Designing a nanobody against a PpiC domain-containing protein

How does a binder grip a surface that mixes charge with grease? The site on this PpiC domain-containing protein from Streptosporangiaceae is rich in glutamates, but it also offers arginines, prolines and nonpolar side chains on its strands. A nanobody must find partners for the charges and cover the nonpolar patches without crowding them.

The target sequence: MWKDTSRYLGELLIWEIEDYLCAQASRPDRARVAFIRLAGRGEAEAVAADLEAGGSFYAAAKRAQSLGMTLPGEMFGVVTREECPEVFEAVPGTTFPPVPEGDGFLILRLVAFES

The starting nanobody: QVQLVESGGGLVQAGGSLRLSCAASGFTSSLAYGWWYRQAPGKEREWVAAINLSSGRTWYADSVKGRFTISRDNAKNTVYLQMNSLKPEDTAVYYCNVGGLGRLFGGDDYWGQGTQVTVSA

Modelled complex:
């Protein structure tokens, strides 16, 4: 009885420690992101203001597309910590300020981390 | 056309310092980020440091944190890597890269010849 109880508690404690250590040691190196690709700085600032006012990312993207403000391209992707370290300092749902990209601009949103 | 020119490498004793430069020219668009990588013989290219060229925020690989400093001079389109307390394991060819996030998703990817850093024991 004591031996079985002690083993059960020990296994439960180890499981909790392993879960805690996995959570603390979990250091995602990949993140799923969404983009809005915009033709110019004015377009990017307009969409950024829309998002700052509480607009949903998808709705803002569709609105910008319907207004002819977007560039064609992939709207989703995966980035690595080494490519975009600042993404890995944020929480899922974070939208980042517009950044220059090619001849246009990107607005990036962190969707989720991957491992 | 687009050019990245790394310079400042050389032979140095362990504990010494070097400053690398990466001059970027020929870009027609704004540049969002700068990176340094290194590649030792027979090893895969390893990321070293990154900088957001607009904000000036920096990030480092654990192996160089506290010893290396990435910086930029946007007026000169130049990115730097100050390397202090050099160790023999820092011996590698160092490459810079600059660009935006779209480069990672099928955009143009530009690399220079690199600059050799050799740290003797």
């Amino acid at each position: 009885m004591w031996k079985d109880t002690s083993r059960y508690l020990g296994e439960l404690l180890i499981w909790e420690i392993e879960d805690y250590l996995c959570a603390q040691a979990s250091r995602p190196d990949r993140a799923r992101v969404a983009f809005i690709r915009l033709a110019g700085r004015g377009e990017a600032e307009a969409v950024a203001a829309d998002l700052e006012a509480g607009g949903s990312f998808y709705a803002a993207a569709k609105r910008a597309q319907s207004l002819g403000m977007t560039l064609p391209g992939e709207m989703f992707g995966v980035v690595t910590r080494e490519e975009c370290p600042e993404v890995f300092e944020a929480v899922p749902g974070t939208t980042f300020p517009p950044v220059p990209e090619g001849d246009g601009f990107l607005i990036l949103r962190l969707v989720a981390f991957e491992s | 056309q687009v050019q990245l020119v790394e310079s400042g490498g050389g032979l140095v004793q362990a504990g010494g310092s070097l400053r690398l430069s990466c001059a970027a020219s020929g870009f027609t668009s704004s540049l969002a980020y700068g990176w340094w990588y290194r590649q030792a013989p027979g090893k895969e290219r390893e990321w070293v440091a990154a900088i957001n060229l607009s904000s000036g925020r920096t990030w480092y690989a654990d192996s160089v944190k506290g010893r290396f400093t990435i910086s930029r001079d946007n007026a000169k389109n130049t990115v730097y890597l100050q390397m202090n307390s050099l160790k023999p394991e820092d011996t590698a060819v160092y490459y810079c890269n600059v660009g935006g996030l779209g480069r990672l998703f099928g955009g143009d990817d530009y690399w220079g010849q690199g600059t050799q850093v050799t740290v003797s024991a």

Every structure and outcome here is a computer's prediction of the interface, and none is a laboratory measurement. Residues are numbered sequentially along each chain, without an antibody numbering scheme. Each design makes its swaps on the current lead, the best nanobody so far, and is compared with it.

1. What does S30D do in the nanobody's first binding loop, CDR1? It is predicted to be helpful. Serine only rests against the target's P100, while aspartate keeps that contact and adds a salt bridge to the target's R41. The new charge pair likely explains the gain, and this design becomes the current lead.

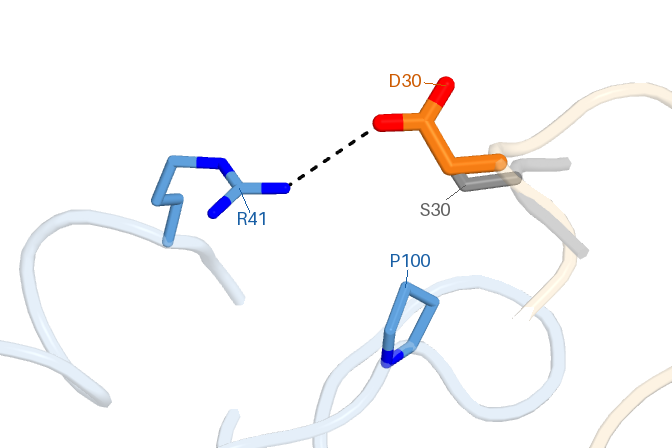
S30D beside the target's R41 and P100, with the old side chain gray, the new one orange and target residues blue. The close-ups each come from a single predicted structure, whose polar contacts are dashed; the text goes by what most predictions agree on, which may be fewer bonds.

2. How does the nanobody fare with D30E, plus A50H in CDR2? Predicted binding is stronger, and both swaps carry forward. The longer glutamate still meets the target's R41 and P100, and histidine lies against the target's P85 as alanine did. Elsewhere, the nanobody's L101 loses touch with the target's L108. These contacts do not explain the gain, and neither swap can be credited alone.

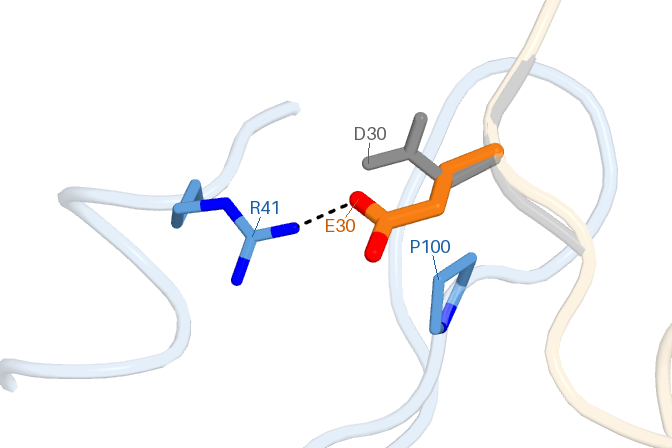
D30E with the target's R41 and P100.

3. What happens when W35A in CDR1 accompanies W59K in CDR2? The pair is predicted to be very harmful, leaving no reliable docked structure. In the current lead, W35 hydrogen-bonds to the backbone of the target's E83, while W59 covers the target's P85, E86 and E89 and hydrogen-bonds to E89. Lysine suits the local charge but lacks a broad ring, and alanine's side chain cannot hydrogen-bond. Either loss could be responsible.

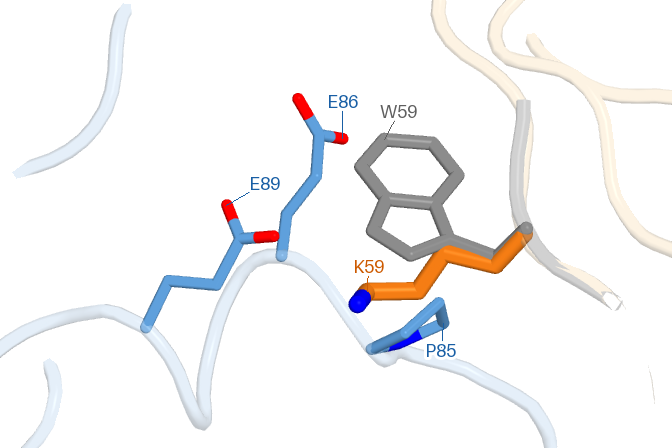
W59K laid onto the earlier pose, with the target's P85, E86 and E89.

4. And A32G, which removes one methyl group from CDR1? This design is predicted to bind far worse, with no clear placement on the target. Alanine sits against the target's P100. Glycine may both give up that nonpolar contact and loosen the loop.

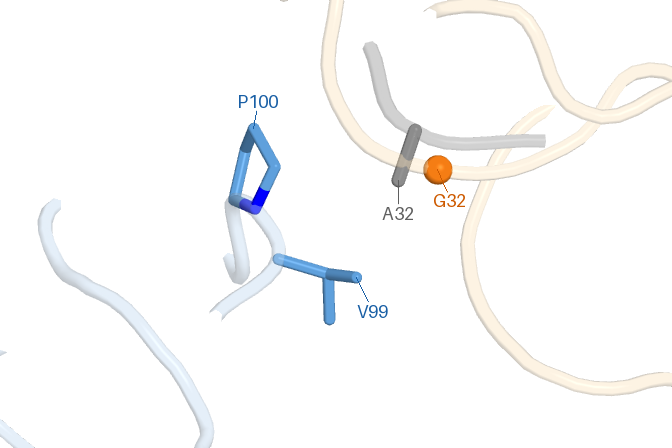
A32G laid onto the earlier pose, with the target's V99 and P100.

5. What comes of pairing W35D with R57H in CDR2? Predicted binding is much weaker, and the complex becomes uncertain. Aspartate replaces the tryptophan that bonds to the backbone of the target's E83, potentially setting acid beside acid. Histidine, shorter and mostly neutral, is a poor substitute in arginine's salt bridge to the target's E89. The two effects cannot be separated.

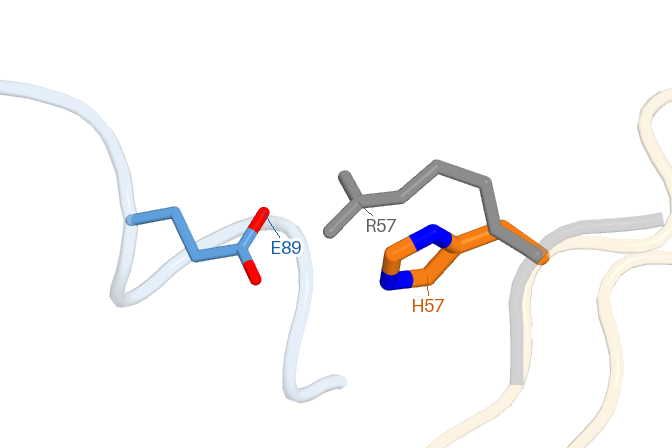
R57H laid onto the earlier pose, with the target's E89.

6. How does Y33F in CDR1 compare? It is predicted to be harmless, with no clear gain, so tyrosine stays. Both rings lean on the target's V99. Tyrosine hydrogen-bonds to the target's E86 in the starting design but no longer does in the current lead, which may be why its hydroxyl is dispensable.

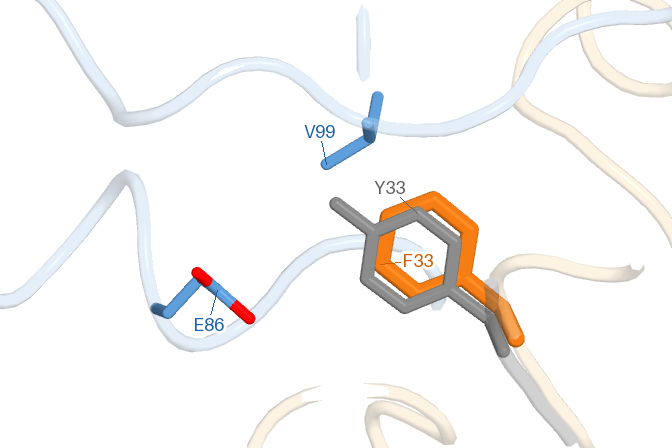
Y33F with the target's E86 and V99.

7. What about S29A, also in CDR1? This swap is predicted to be very harmful, and no trustworthy pose emerges. Serine hydrogen-bonds to the backbone of the target's G102, in a loop. Alanine is similar in size but has no hydroxyl, suggesting that this bond helps anchor CDR1.

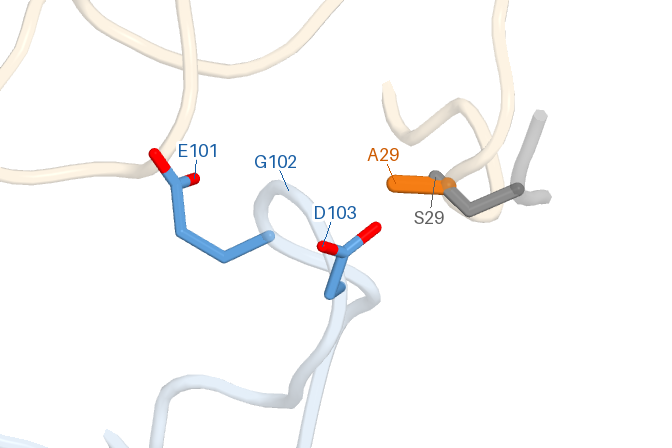
S29A laid onto the earlier pose, with the target's E101, G102 and D103.

8. Where does N52K in CDR2 take the design? It is predicted to bind better and becomes the current lead. Asparagine's hydrogen bond to the target's E86 becomes a lysine salt bridge, a plausible benefit on this acidic helix. Elsewhere, the nanobody's R103 gains a salt bridge to the target's E83, while its W59 stops packing against the target's E89.

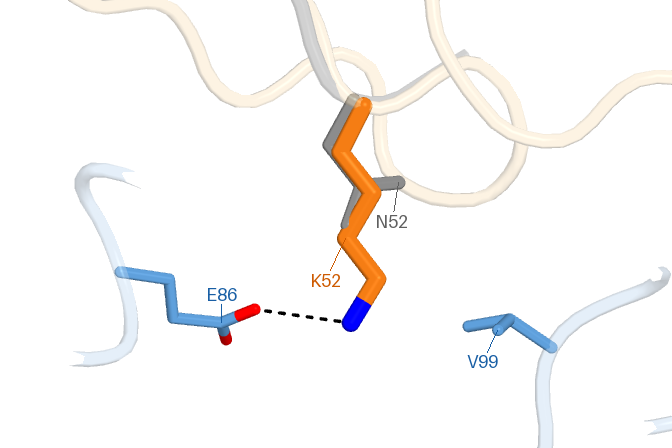
N52K with the target's E86 and V99.

9. What is the effect of F105Q in the nanobody's CDR3? Predicted binding is far weaker, with no dependable pose. The phenylalanine lies against the target's F35, on a strand. Glutamine's polar amide is probably a poor partner for that nonpolar ring.

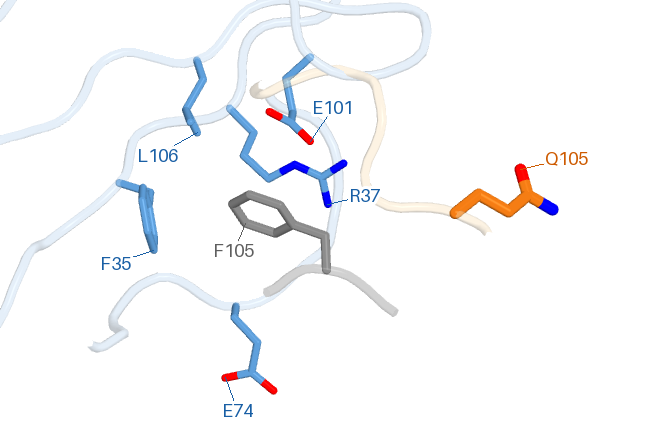
F105Q laid onto the earlier pose, with the target's F35, R37, E74, E101 and L106.

10. Back in CDR1, how does A32T do? It is predicted to be very harmful, leaving the docking unresolved. Threonine puts a branched, partly polar group where alanine meets the target's P100. Since glycine also fares badly, this spot seems closely fitted to a methyl group.

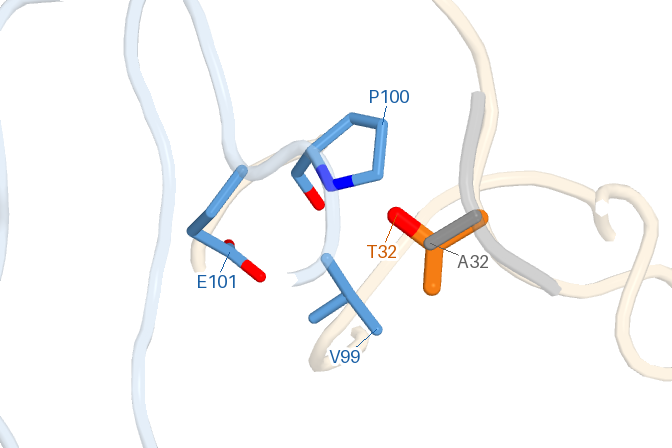
A32T laid onto the earlier pose, with the target's V99, P100 and E101.

11. What follows from L31Y in CDR1 together with G100A in CDR3? The design is predicted to bind much worse and has no convincing pose. The nanobody's L31 makes no consistent target contact, and its G100 only grazes the target's E101, so lost contacts explain little. Added bulk at either position might disturb the shape of a loop.

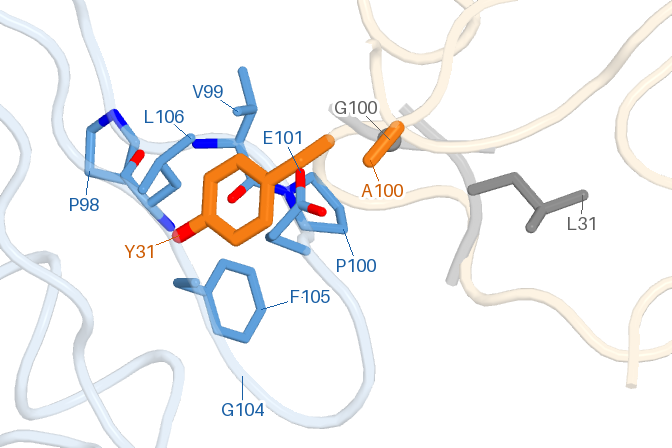
L31Y and G100A laid onto the earlier pose, with the target's P98 through E101 and G104 through L106.

12. How does S29M fare? Predicted binding drops sharply, and the nanobody's placement is uncertain. Methionine, like alanine, cannot reproduce serine's hydrogen bond to the backbone of the target's G102. Poor results with both a small and a long nonpolar side chain point toward the hydroxyl.

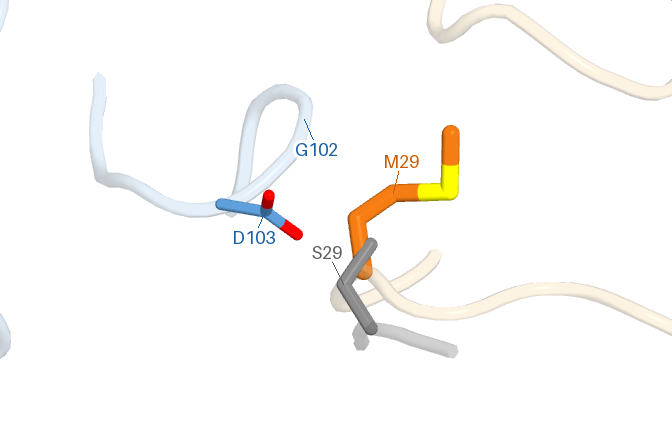
S29M laid onto the earlier pose, with the target's G102 and D103.

13. What does F105W bring to CDR3? It is predicted to be very harmful, yielding no credible complex. Tryptophan could in principle pack against the target's F35 as phenylalanine does, but its larger double ring may not fit.

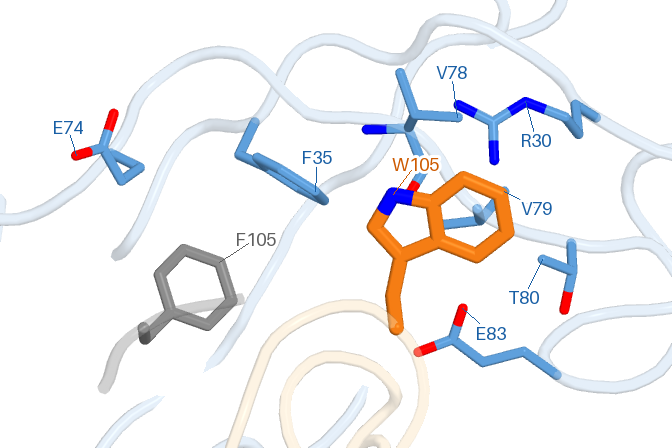
F105W laid onto the earlier pose, with the target's R30, F35, E74, V78, V79, T80 and E83.

14. And F105V at the same position? This design is predicted to bind far better and becomes the current lead. Valine keeps the contact with the target's F35 and adds the target's R37, E101 and L106. Elsewhere, the nanobody's W35 and R103 now pack against the target's E83, and its W59 regains packing with the target's E89. Alongside the glutamine and tryptophan results, this suggests that a compact nonpolar group lets the interface settle more closely.

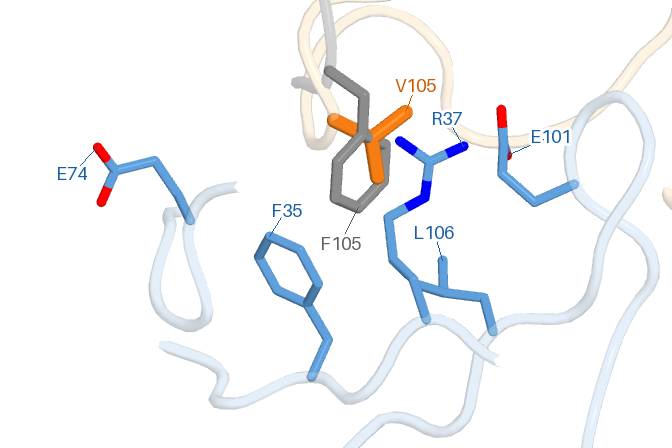
F105V with the target's F35, R37, E74, E101 and L106.

15. What happens with L101V, nearby in CDR3? Predicted binding is much weaker, and the pose is unreliable. Leucine touches the target's E83 and L106, while its backbone hydrogen-bonds to the target's E101. Valine is also nonpolar, but it is shorter and branches nearer the backbone, so it may fail to span those contacts.

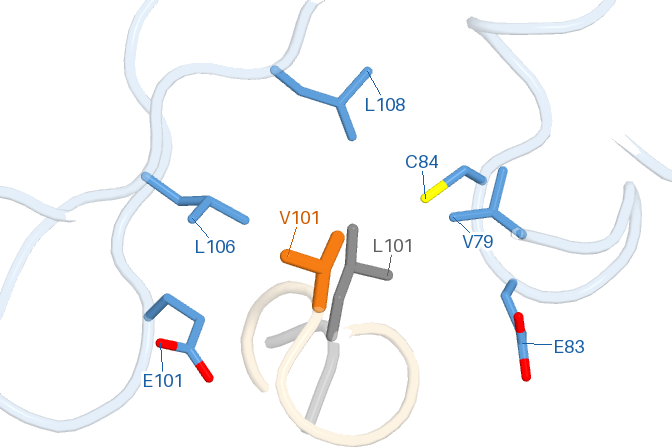
L101V with the target's V79, E83, C84, E101, L106 and L108.

16. How about L101D? It is predicted to be very harmful, again without a well-defined complex. Aspartate shares valine's short reach and would bring a negative charge near the target's E83, E101 and nonpolar L106. Both results suggest that this position needs leucine's length and shape.

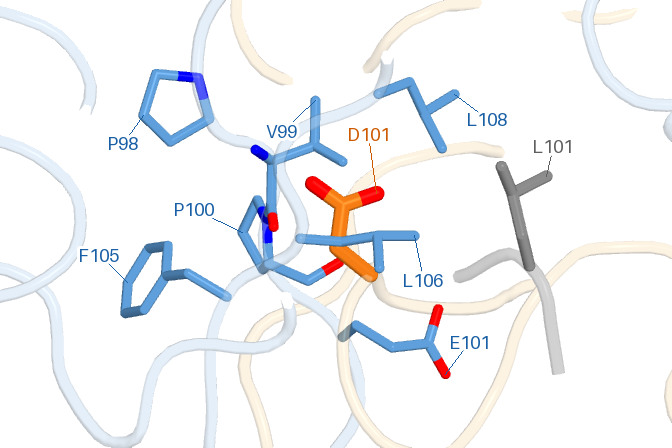
L101D laid onto the earlier pose, with the target's P98 through E101, F105, L106 and L108.

The best overall is design 14, which differs from the start by S30E, A50H, N52K and F105V. It is predicted to bind far better than the starting nanobody, and its modelled interface is confident.

Its sequence: QVQLVESGGGLVQAGGSLRLSCAASGFTSELAYGWWYRQAPGKEREWVAHIKLSSGRTWYADSVKGRFTISRDNAKNTVYLQMNSLKPEDTAVYYCNVGGLGRLVGGDDYWGQGTQVTVSA

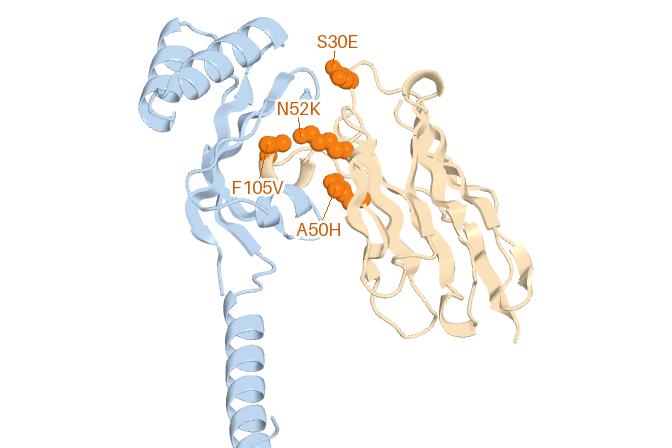
The final complex, with the target pale blue, the nanobody pale orange and the side chains that differ from the start shown as orange spheres.

So what does this target want? The predictions favor matched charges: an acid at nanobody position 30 for the target's R41, and lysine at 52 for the target's E86. The nanobody's R57 and R103 extend the pattern by pairing with the target's E89 and E83.

They also favor closely fitted side chains: the nanobody's V105 against the target's F35 and L106, its L101 reaching the target's E83 and L106, and its A32 on the target's P100. Serine at 29 supplies a hydrogen bond to the target's backbone, while position 33 accepts tyrosine or phenylalanine. The nanobody's W35, R57, W59, L31 and G100 are prudent to keep, though they were changed only in pairs.

The predictions argue against removing the hydroxyl at 29, shrinking or enlarging 32, shortening 101, and placing a polar or oversized side chain at 105.